An exposed indole, a string of carboxylates and several backbone carbonyls make an awkward binding site, because a partner has to cover nonpolar surface while competing with water for the polar groups beside it. That was the problem posed by this patch of ribosomal RNA small subunit methyltransferase D, from Gammaproteobacteria. All structures and binding changes described here were computed, not measured.

Target sequence: MRQKRQTSASGDYRIIGGQWRGRRLPVADSPGLRPTTDRVRETLFNWLQWDITDARVLDLFAGSGSLGFEAASRGAAQVTLIEAVKSVSKQLQNNVTLLSSENIDVITHNALDWLQTQSAEAYDIVFIDPPFREGLADKTLKLLDEGKWLAADNQVYLETEKEWPLKLPANWRVTKEKTHGQVCFRLLTKDIA

Starting minibinder: MTRKEIILRLLQEDFLKRIAQVESLEELEDAYDKMSRKAKRKGNEKLLKFVEEEYEKAKKKYQ

In silico complex, binder last:
Amino acid sequence: MRQKRQTSASGDYRIIGGQWRGRRLPVADSPGLRPTTDRVRETLFNWLQWDITDARVLDLFAGSGSLGFEAASRGAAQVTLIEAVKSVSKQLQNNVTLLSSENIDVITHNALDWLQTQSAEAYDIVFIDPPFREGLADKTLKLLDEGKWLAADNQVYLETEKEWPLKLPANWRVTKEKTHGQVCFRLLTKDIA
Amino acid sequence: MTRKEIILRLLQEDFLKRIAQVESLEELEDAYDKMSRKAKRKGNEKLLKFVEEEYEKAKKKYQ
């Protein structure tokens, strides 16, 4: 007889703050899909506490949606979730419906391809939490830098493996940084003048 | 209350909390600059007026 085990990263997660604090959201059963931990989300949203209200937010590698849904819960004006895997994006859409949200858009698309087709408004906050060790951090930063994706007062969250060499485009700088285990969490800004 | 009214209230509360935590005129100026730019970018005239009024009140503590 197999006993049900308490939670894994692939099961669900809890919204930490804002209007949906305490709500639990299902995560699609997809290889390698893990929500950002509560500790990381608490740190990130403390860093963003003066930036999140009424912000336009882009979550480029949405996955479980743990960052994007947290932003929406805390008062973001609009959140766009980009997710390439159809089953994962379907779960994200189901979660939007579960929360009765009117300001979260789920887009099934490859993030890098989507960044090359952009014609929309700039974002105040961008989350970059890609699969590690595939060069996606570098490619994403390049596309954000070259495009008109960022508002003048912007915050860009980047999560990488610890060994990622810190190579930023010109006029970008690190404003917050923390390493926990094998992961480095950074808040960046591009100086647009 | 409408969503716009709720957001305005939240932004006003954010500004008040932020300026209550400043420890210098430089930090106060930074808080003012950031929130006033947000208000201008969004066309939020009520927020801009509120921010200017509260900034002038808070600035007096450094005179």
């Amino acid at each position: 007889m197999r006993q049900k085990r308490q939670t894994s990263a692939s099961g669900d997660y809890r919204i930490i703050g804002g209007q949906w604090r305490g709500r639990r959201l299902p995560v699609a059963d997809s290889p390698g899909l893990r929500p950002t931990t509560d500790r990381v989300r608490e740190t990130l949203f403390n860093w963003l506490q003066w930036d999140i209200t009424d912000a336009r937010v882009l979550d480029l590698f949405a996955g479980s949606g743990s960052l994007g849904f947290e932003a929406a819960s805390r008062g973001a004006a609009q959140v766009t979730l980009i997710e390439a895997v159809k089953s994962v994006s379907k779960q994200l859409q189901n979660n939007v419906t579960l929360l009765s949200s009117e300001n979260i858009d789920v887009i099934t698309h490859n993030a890098l391809d989507w960044l090359q087709t952009q014609s929309a408004e700039a974002y105040d906050i961008v989350f970059i939490d890609p699969p590690f060790r595939e060069g996606l951090a570098d490619k994403t930063l390049k596309l954000l830098d070259e495009g008109k994706w960022l508002a003048a007062d912007n915050q860009v969250y980047l999560e990488t493996e610890k060994e990622w060499p810190l190579k930023l485009p010109a006029n970008w700088r690190v404003t917050k940084e923390k390493t926990h285990g094998q992961v480095c969490f950074r808040l960046l800004t591009k100086d647009i003048a | 209350m409408t969503r716009k009214e709720i957001i305005l209230r939240l932004l006003q509360e954010d500004f008040l909390k932020r300026i209550a935590q400043v420890e210098s005129l430089e930090e106060l100026e930074d808080a003012y600059d950031k929130m006033s730019r947000k208000a201008k970018r969004k066309g939020n005239e009520k927020l801009l007026k509120f921010v200017e009024e509260e900034y002038e009140k808070a600035k007096k503590k450094y005179q």

The binder's first helix ran along target Trp50, Thr53 and Asp54, while its second offered basic side chains to the target's loop backbone, Asp124 and Asp153. Each step was compared with the parent sequence, meaning the best design up to that point.

Step 1 was D14Q with R41L, flagged as a possible large affinity loss. Binder residue 14 traded its hydrogen bond to target Thr53 for one to the Gln49 backbone, plus contact with Trp50. Leucine could not keep Arg41's salt bridge to target Asp124, and binder Leu11 slipped off Asp54. Either edit could have been responsible.

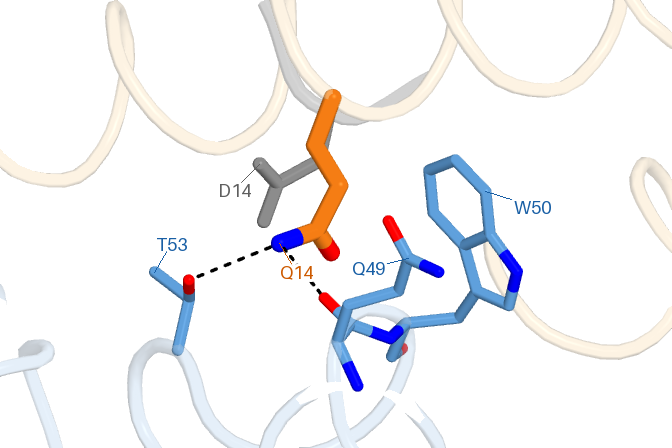
D14Q near target Gln49, Trp50 and Thr53, with the old side chain gray, the new one orange and target residues blue. Dashes in these pictures mark polar contacts in a single prediction; the description keeps to bonds found in a majority of the models.

Step 2 combined L11N and Q21W, and the complex was predicted to be far looser. Binder Leu11 had rested on target Thr53 and Asp54, and Gln21 on Trp50. The variant could not be placed reliably, leaving no new contacts to interpret.

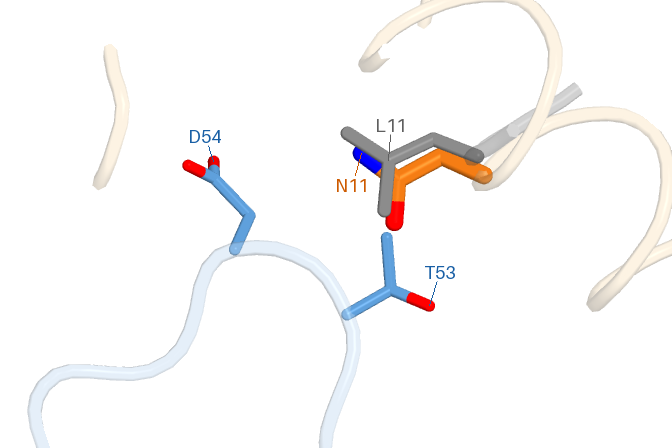
L11N with target Thr53 and Asp54.

Step 3, I7V with R41G, left predicted binding about unchanged. Valine still met target Asp54, although binder Leu11 lost that contact. Glycine gave up the salt bridge to target Asp124, which suggested that Arg41 was dispensable.

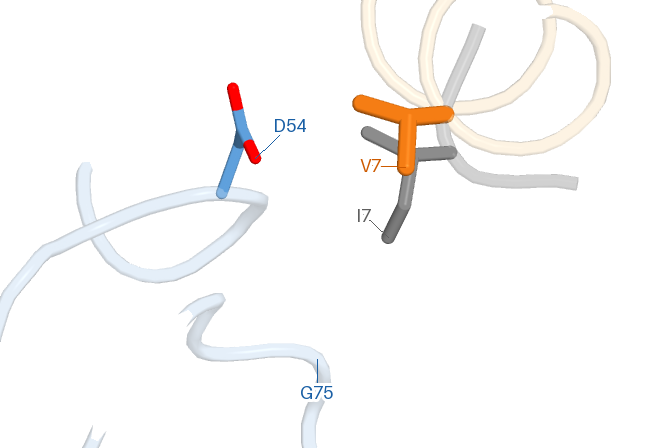
I7V with target Asp54 and Gly75.

Step 4 brought R3Q, R18W and V22T, flagged as a possible affinity gain. Binder Arg3 had only grazed the target, and neither Gln3 nor either residue at loop position 22 held a steady contact. Trp18 lay against target Trp50, as arginine had. A broad indole may have covered that ring better, though the edits were not separated. All three were carried forward.

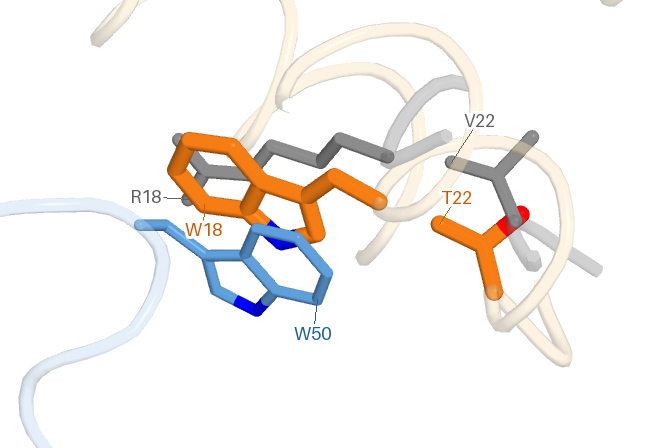
R18W and V22T, with target Trp50.

Step 5, R41F, gave a complex predicted to be looser. In this parent, binder Arg41 paired with target Asp153, whereas phenylalanine found no lasting partner. A new salt bridge from binder Lys34 to target Asp51 apparently did not compensate. Since glycine had been tolerated, a bulky ring near acidic loops may have mattered more than the missing charge.

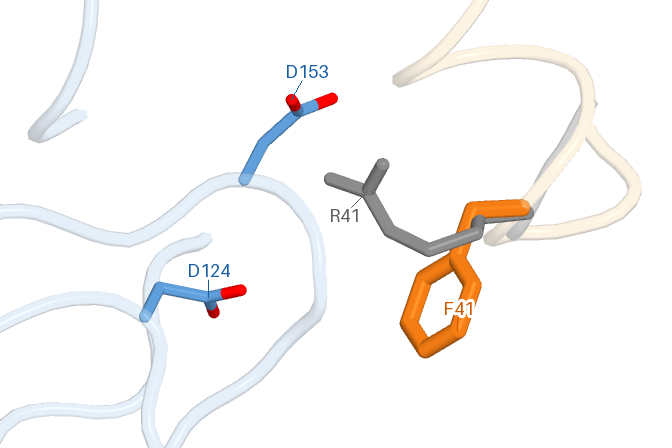
R41F with target Asp124 and Asp153.

Step 6 paired I6Y with R41T, and predicted binding improved. Binder Tyr6 brushed target Gln19, where isoleucine had made no steady contact. Thr41 gave up the salt bridge to target Asp153, while binder Leu10 settled onto Thr53. That added packing may have helped, but neither edit could be credited alone. Both joined the parent sequence.

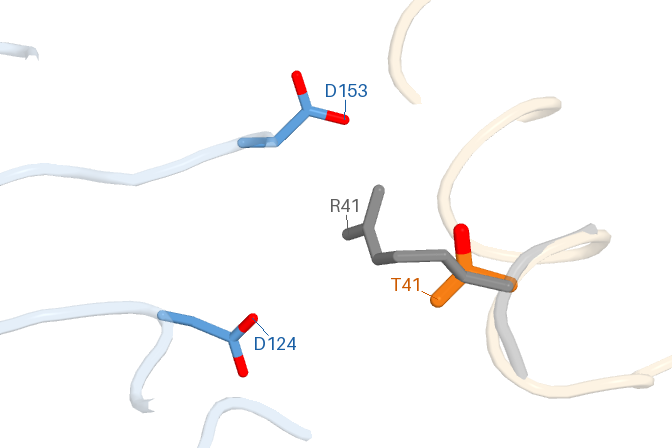
R41T with target Asp124 and Asp153.

Step 7, W18V, was flagged as a possible large affinity loss. Valine still touched target Trp50, but binder Gln21 no longer did. A short, branched side chain probably covered too little of the indole.

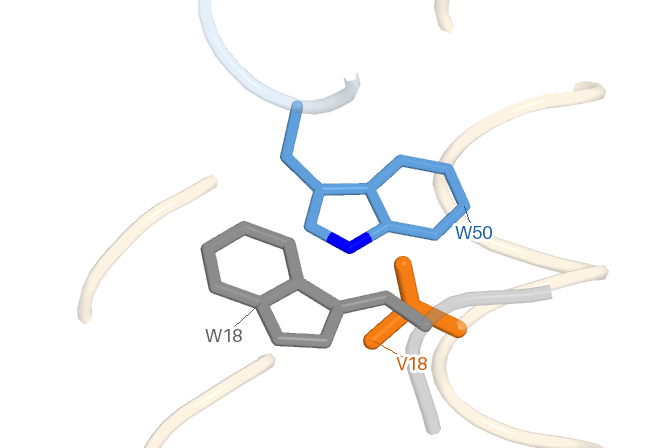
W18V with target Trp50.

Step 8, K49A, gave a complex predicted to be about as tight as the parent's. This position in the binder's third helix had no regular contact with the target as either lysine or alanine.

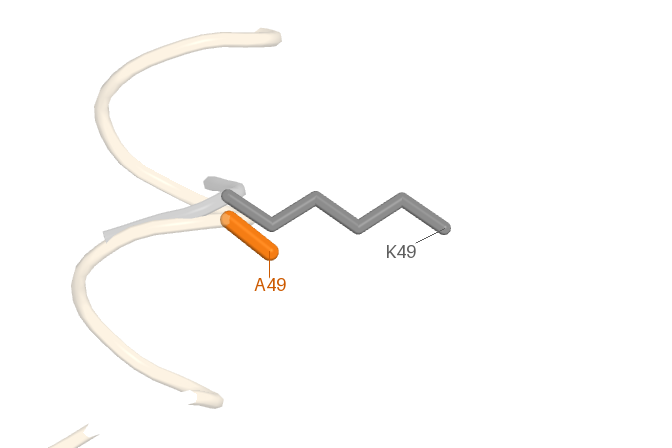
K49A, with no target residue close enough to draw.

Step 9 combined D30A, K40I and K61R, and modelled binding was essentially unchanged. None of these positions engaged the target before or after. Binder Ile7 picked up target Gly75 and binder Lys42 bridged to Asp124, without evident benefit, so the parent sequence stayed.

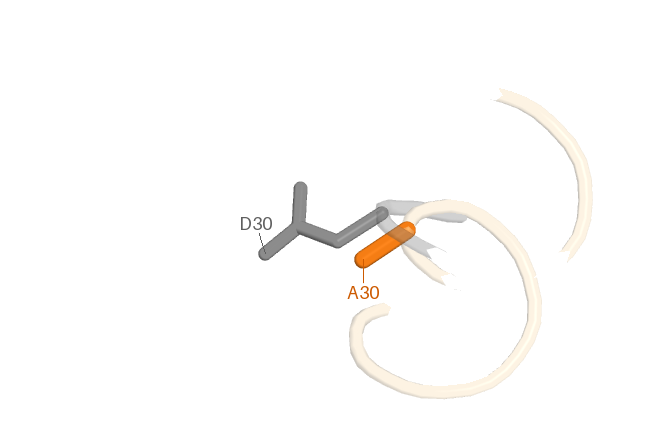
D30A, with no target residue within drawing range.

Step 10 made Y6E, I7R and L11V, flagged as a possible affinity loss. Glu6 lost the light touch on target Gln19. Arg7 formed a salt bridge with target Asp54 and reached Ala77, while Val11 kept Thr53 but not Asp54. Binder Lys34 and Lys42 gained salt bridges to target Asp153 and Asp124, yet binder Leu10 came off Thr53. Exposed ion pairs may have been a poor exchange for close packing.

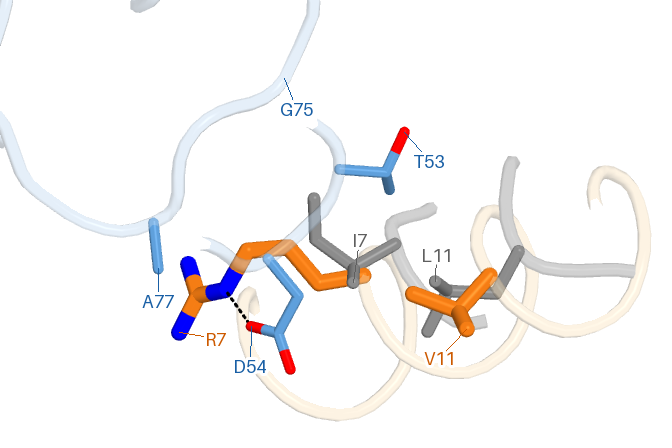
I7R and L11V with target Thr53, Asp54, Gly75 and Ala77.

Step 11 introduced I7F, L10F and K34S, and the complex was expected to be much looser. Binder Ile7 and Leu10 had sat against target Asp54 and Thr53, and Lys34 had paired with Asp51. No dependable binding mode emerged, so crowding by the rings and loss of the charge were both only candidate explanations.

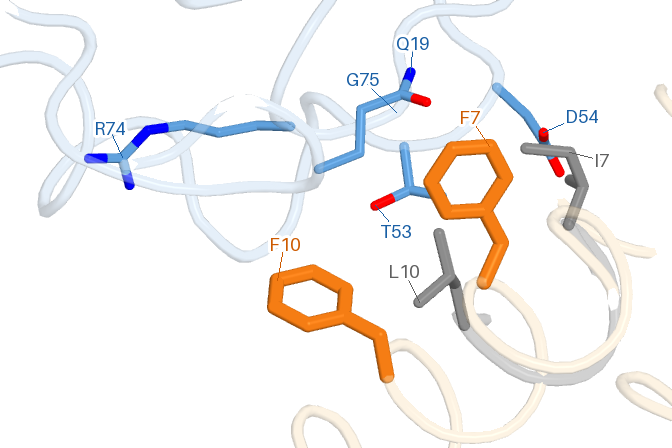
L10F and I7F with target Gln19, Thr53, Asp54, Arg74 and Gly75.

Step 12, I7Q with L10E, left predicted binding badly impaired. Packing dwindled to glancing contact, with binder Gln7 skimming target Thr53, Asp54 and Gly75, and Glu10 skimming Thr53. These polar side chains probably preferred water, and the glutamate also brought negative charge toward an acidic surface.

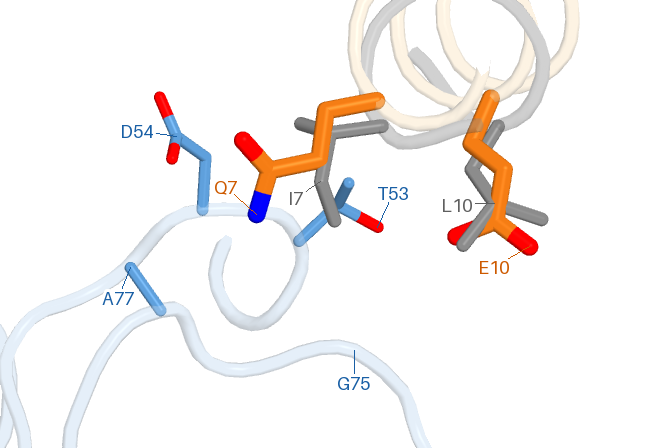
I7Q and L10E with target Thr53, Asp54, Gly75 and Ala77.

Step 13, K34E, was flagged as a possible large drop in affinity. Binder Lys34 had formed a salt bridge with target Asp51, whereas glutamate sat close to target Asp153. The likely cause was an attraction replaced by a repulsion.

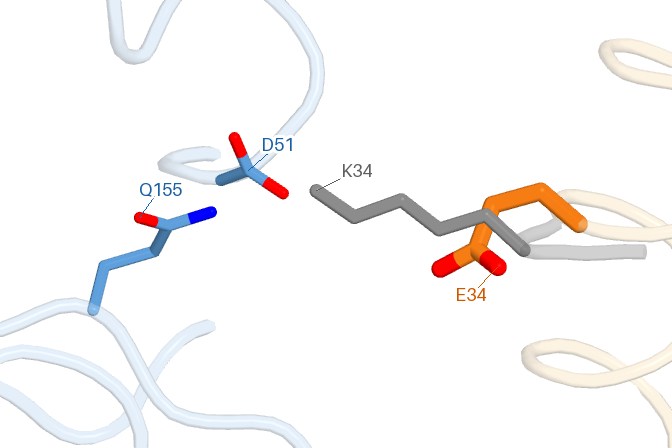
K34E with target Asp51 and Gln155.

Step 14 joined L10F and K38L, and the computed complex was far looser. Binder Leu10 had leaned on target Thr53, and Lys38 had hydrogen-bonded to that residue's backbone, which a leucine side chain cannot do. The variant's placement was uncertain. That had happened in both steps containing Phe10, though it was never tested alone.

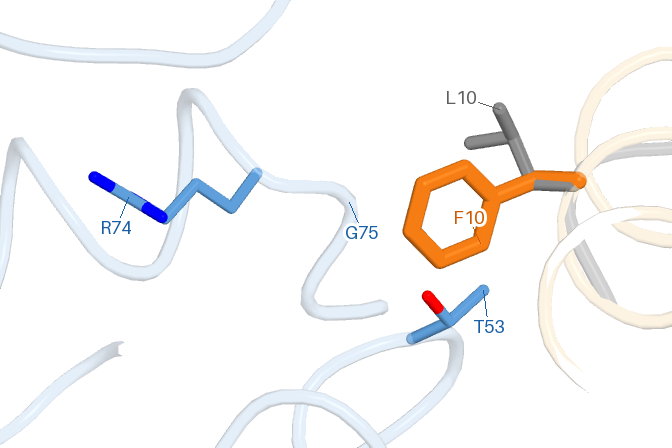
L10F laid onto the earlier design's pose, with target Thr53, Arg74 and Gly75.

Step 15, W18Q, sharply impaired predicted binding. Like valine, glutamine stayed against target Trp50 while binder Gln21 lost it. Merely touching the indole seemed insufficient, and the breadth of tryptophan probably mattered.

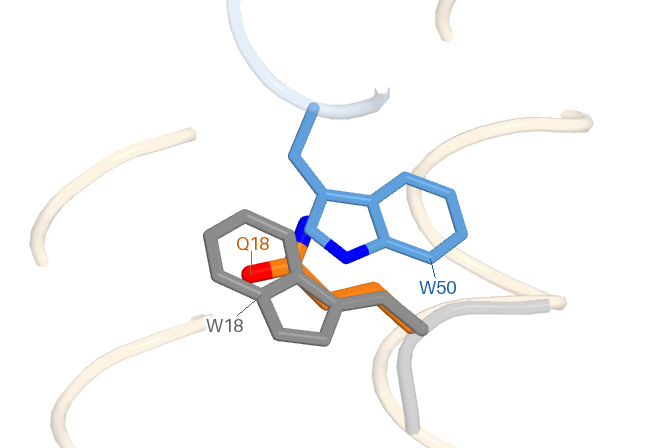
W18Q with target Trp50.

Step 16, L11M with D14N, was flagged as a possible large affinity loss. Binder Leu11 had contacted target Thr53 and Asp54, while Asp14 touched Trp50 and hydrogen-bonded to Thr53. An amide may have been a weaker acceptor than the carboxylate, but without a trustworthy modelled complex the cause stayed open.

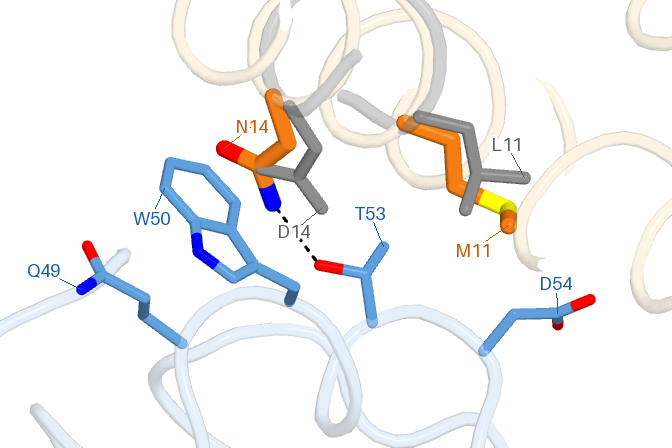
D14N and L11M with target Gln49, Trp50, Thr53 and Asp54.

Step 17, L11S, gave a complex predicted to be tighter. Serine only grazed target Thr53, where leucine had pressed on both Thr53 and Asp54. Elsewhere, binder Gln3 gained a hydrogen bond to the target's Ala77 backbone, Ile7 met Ala77, and Lys42 closed on Asp54. The smaller side chain may have let its neighbours seat better. The asparagine, valine and methionine tried here were all larger, though each came with other edits. L11S was kept.

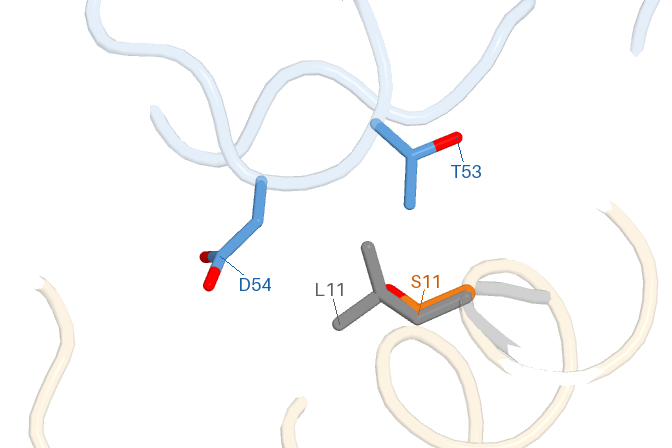
L11S with target Thr53 and Asp54.

The best design overall carried R3Q, I6Y, L11S, R18W, V22T and R41T. Its modelled interface was confident, and it was predicted to bind far better than the start.

Final sequence: MTQKEYILRLSQEDFLKWIAQTESLEELEDAYDKMSRKAKTKGNEKLLKFVEEEYEKAKKKYQ

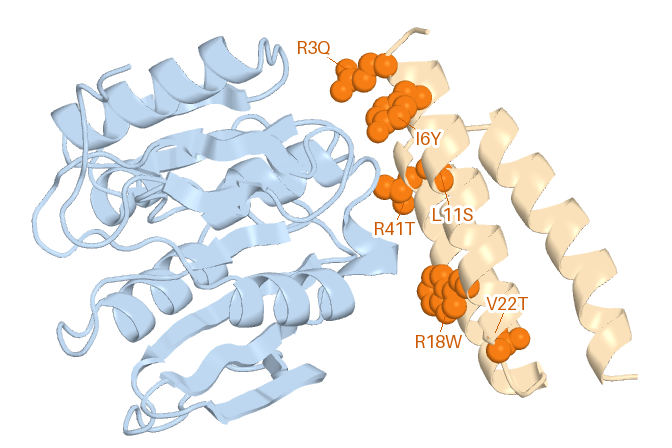
The final complex, with the target pale blue, the binder pale orange and side chains that differ from the start as orange spheres.

The predictions favored a broad aromatic at binder position 18, covering target Trp50 alongside binder Lys17 and Gln21. Along target Thr53, Asp54 and Ala77, they favored aliphatic side chains at binder positions 7 and 10, a small serine at 11, and Asp14 hydrogen-bonding to Thr53, with Gln3 reaching the Ala77 backbone. The second helix supplied positive charge, with binder Lys34, Arg37 and Lys42 meeting target Asp51, Asp153 and Asp124, and Lys38 bonding to the Trp50 and Thr53 backbone. Only Lys34 among these was tested alone, and position 41 did not need a charge.

The clearest things to avoid, by prediction, were valine or glutamine at binder position 18, an acid at 34 and phenylalanine at 41. Polar or aromatic replacements at 7 and 10, and amides at 14, also fared poorly, although only in combination with other edits.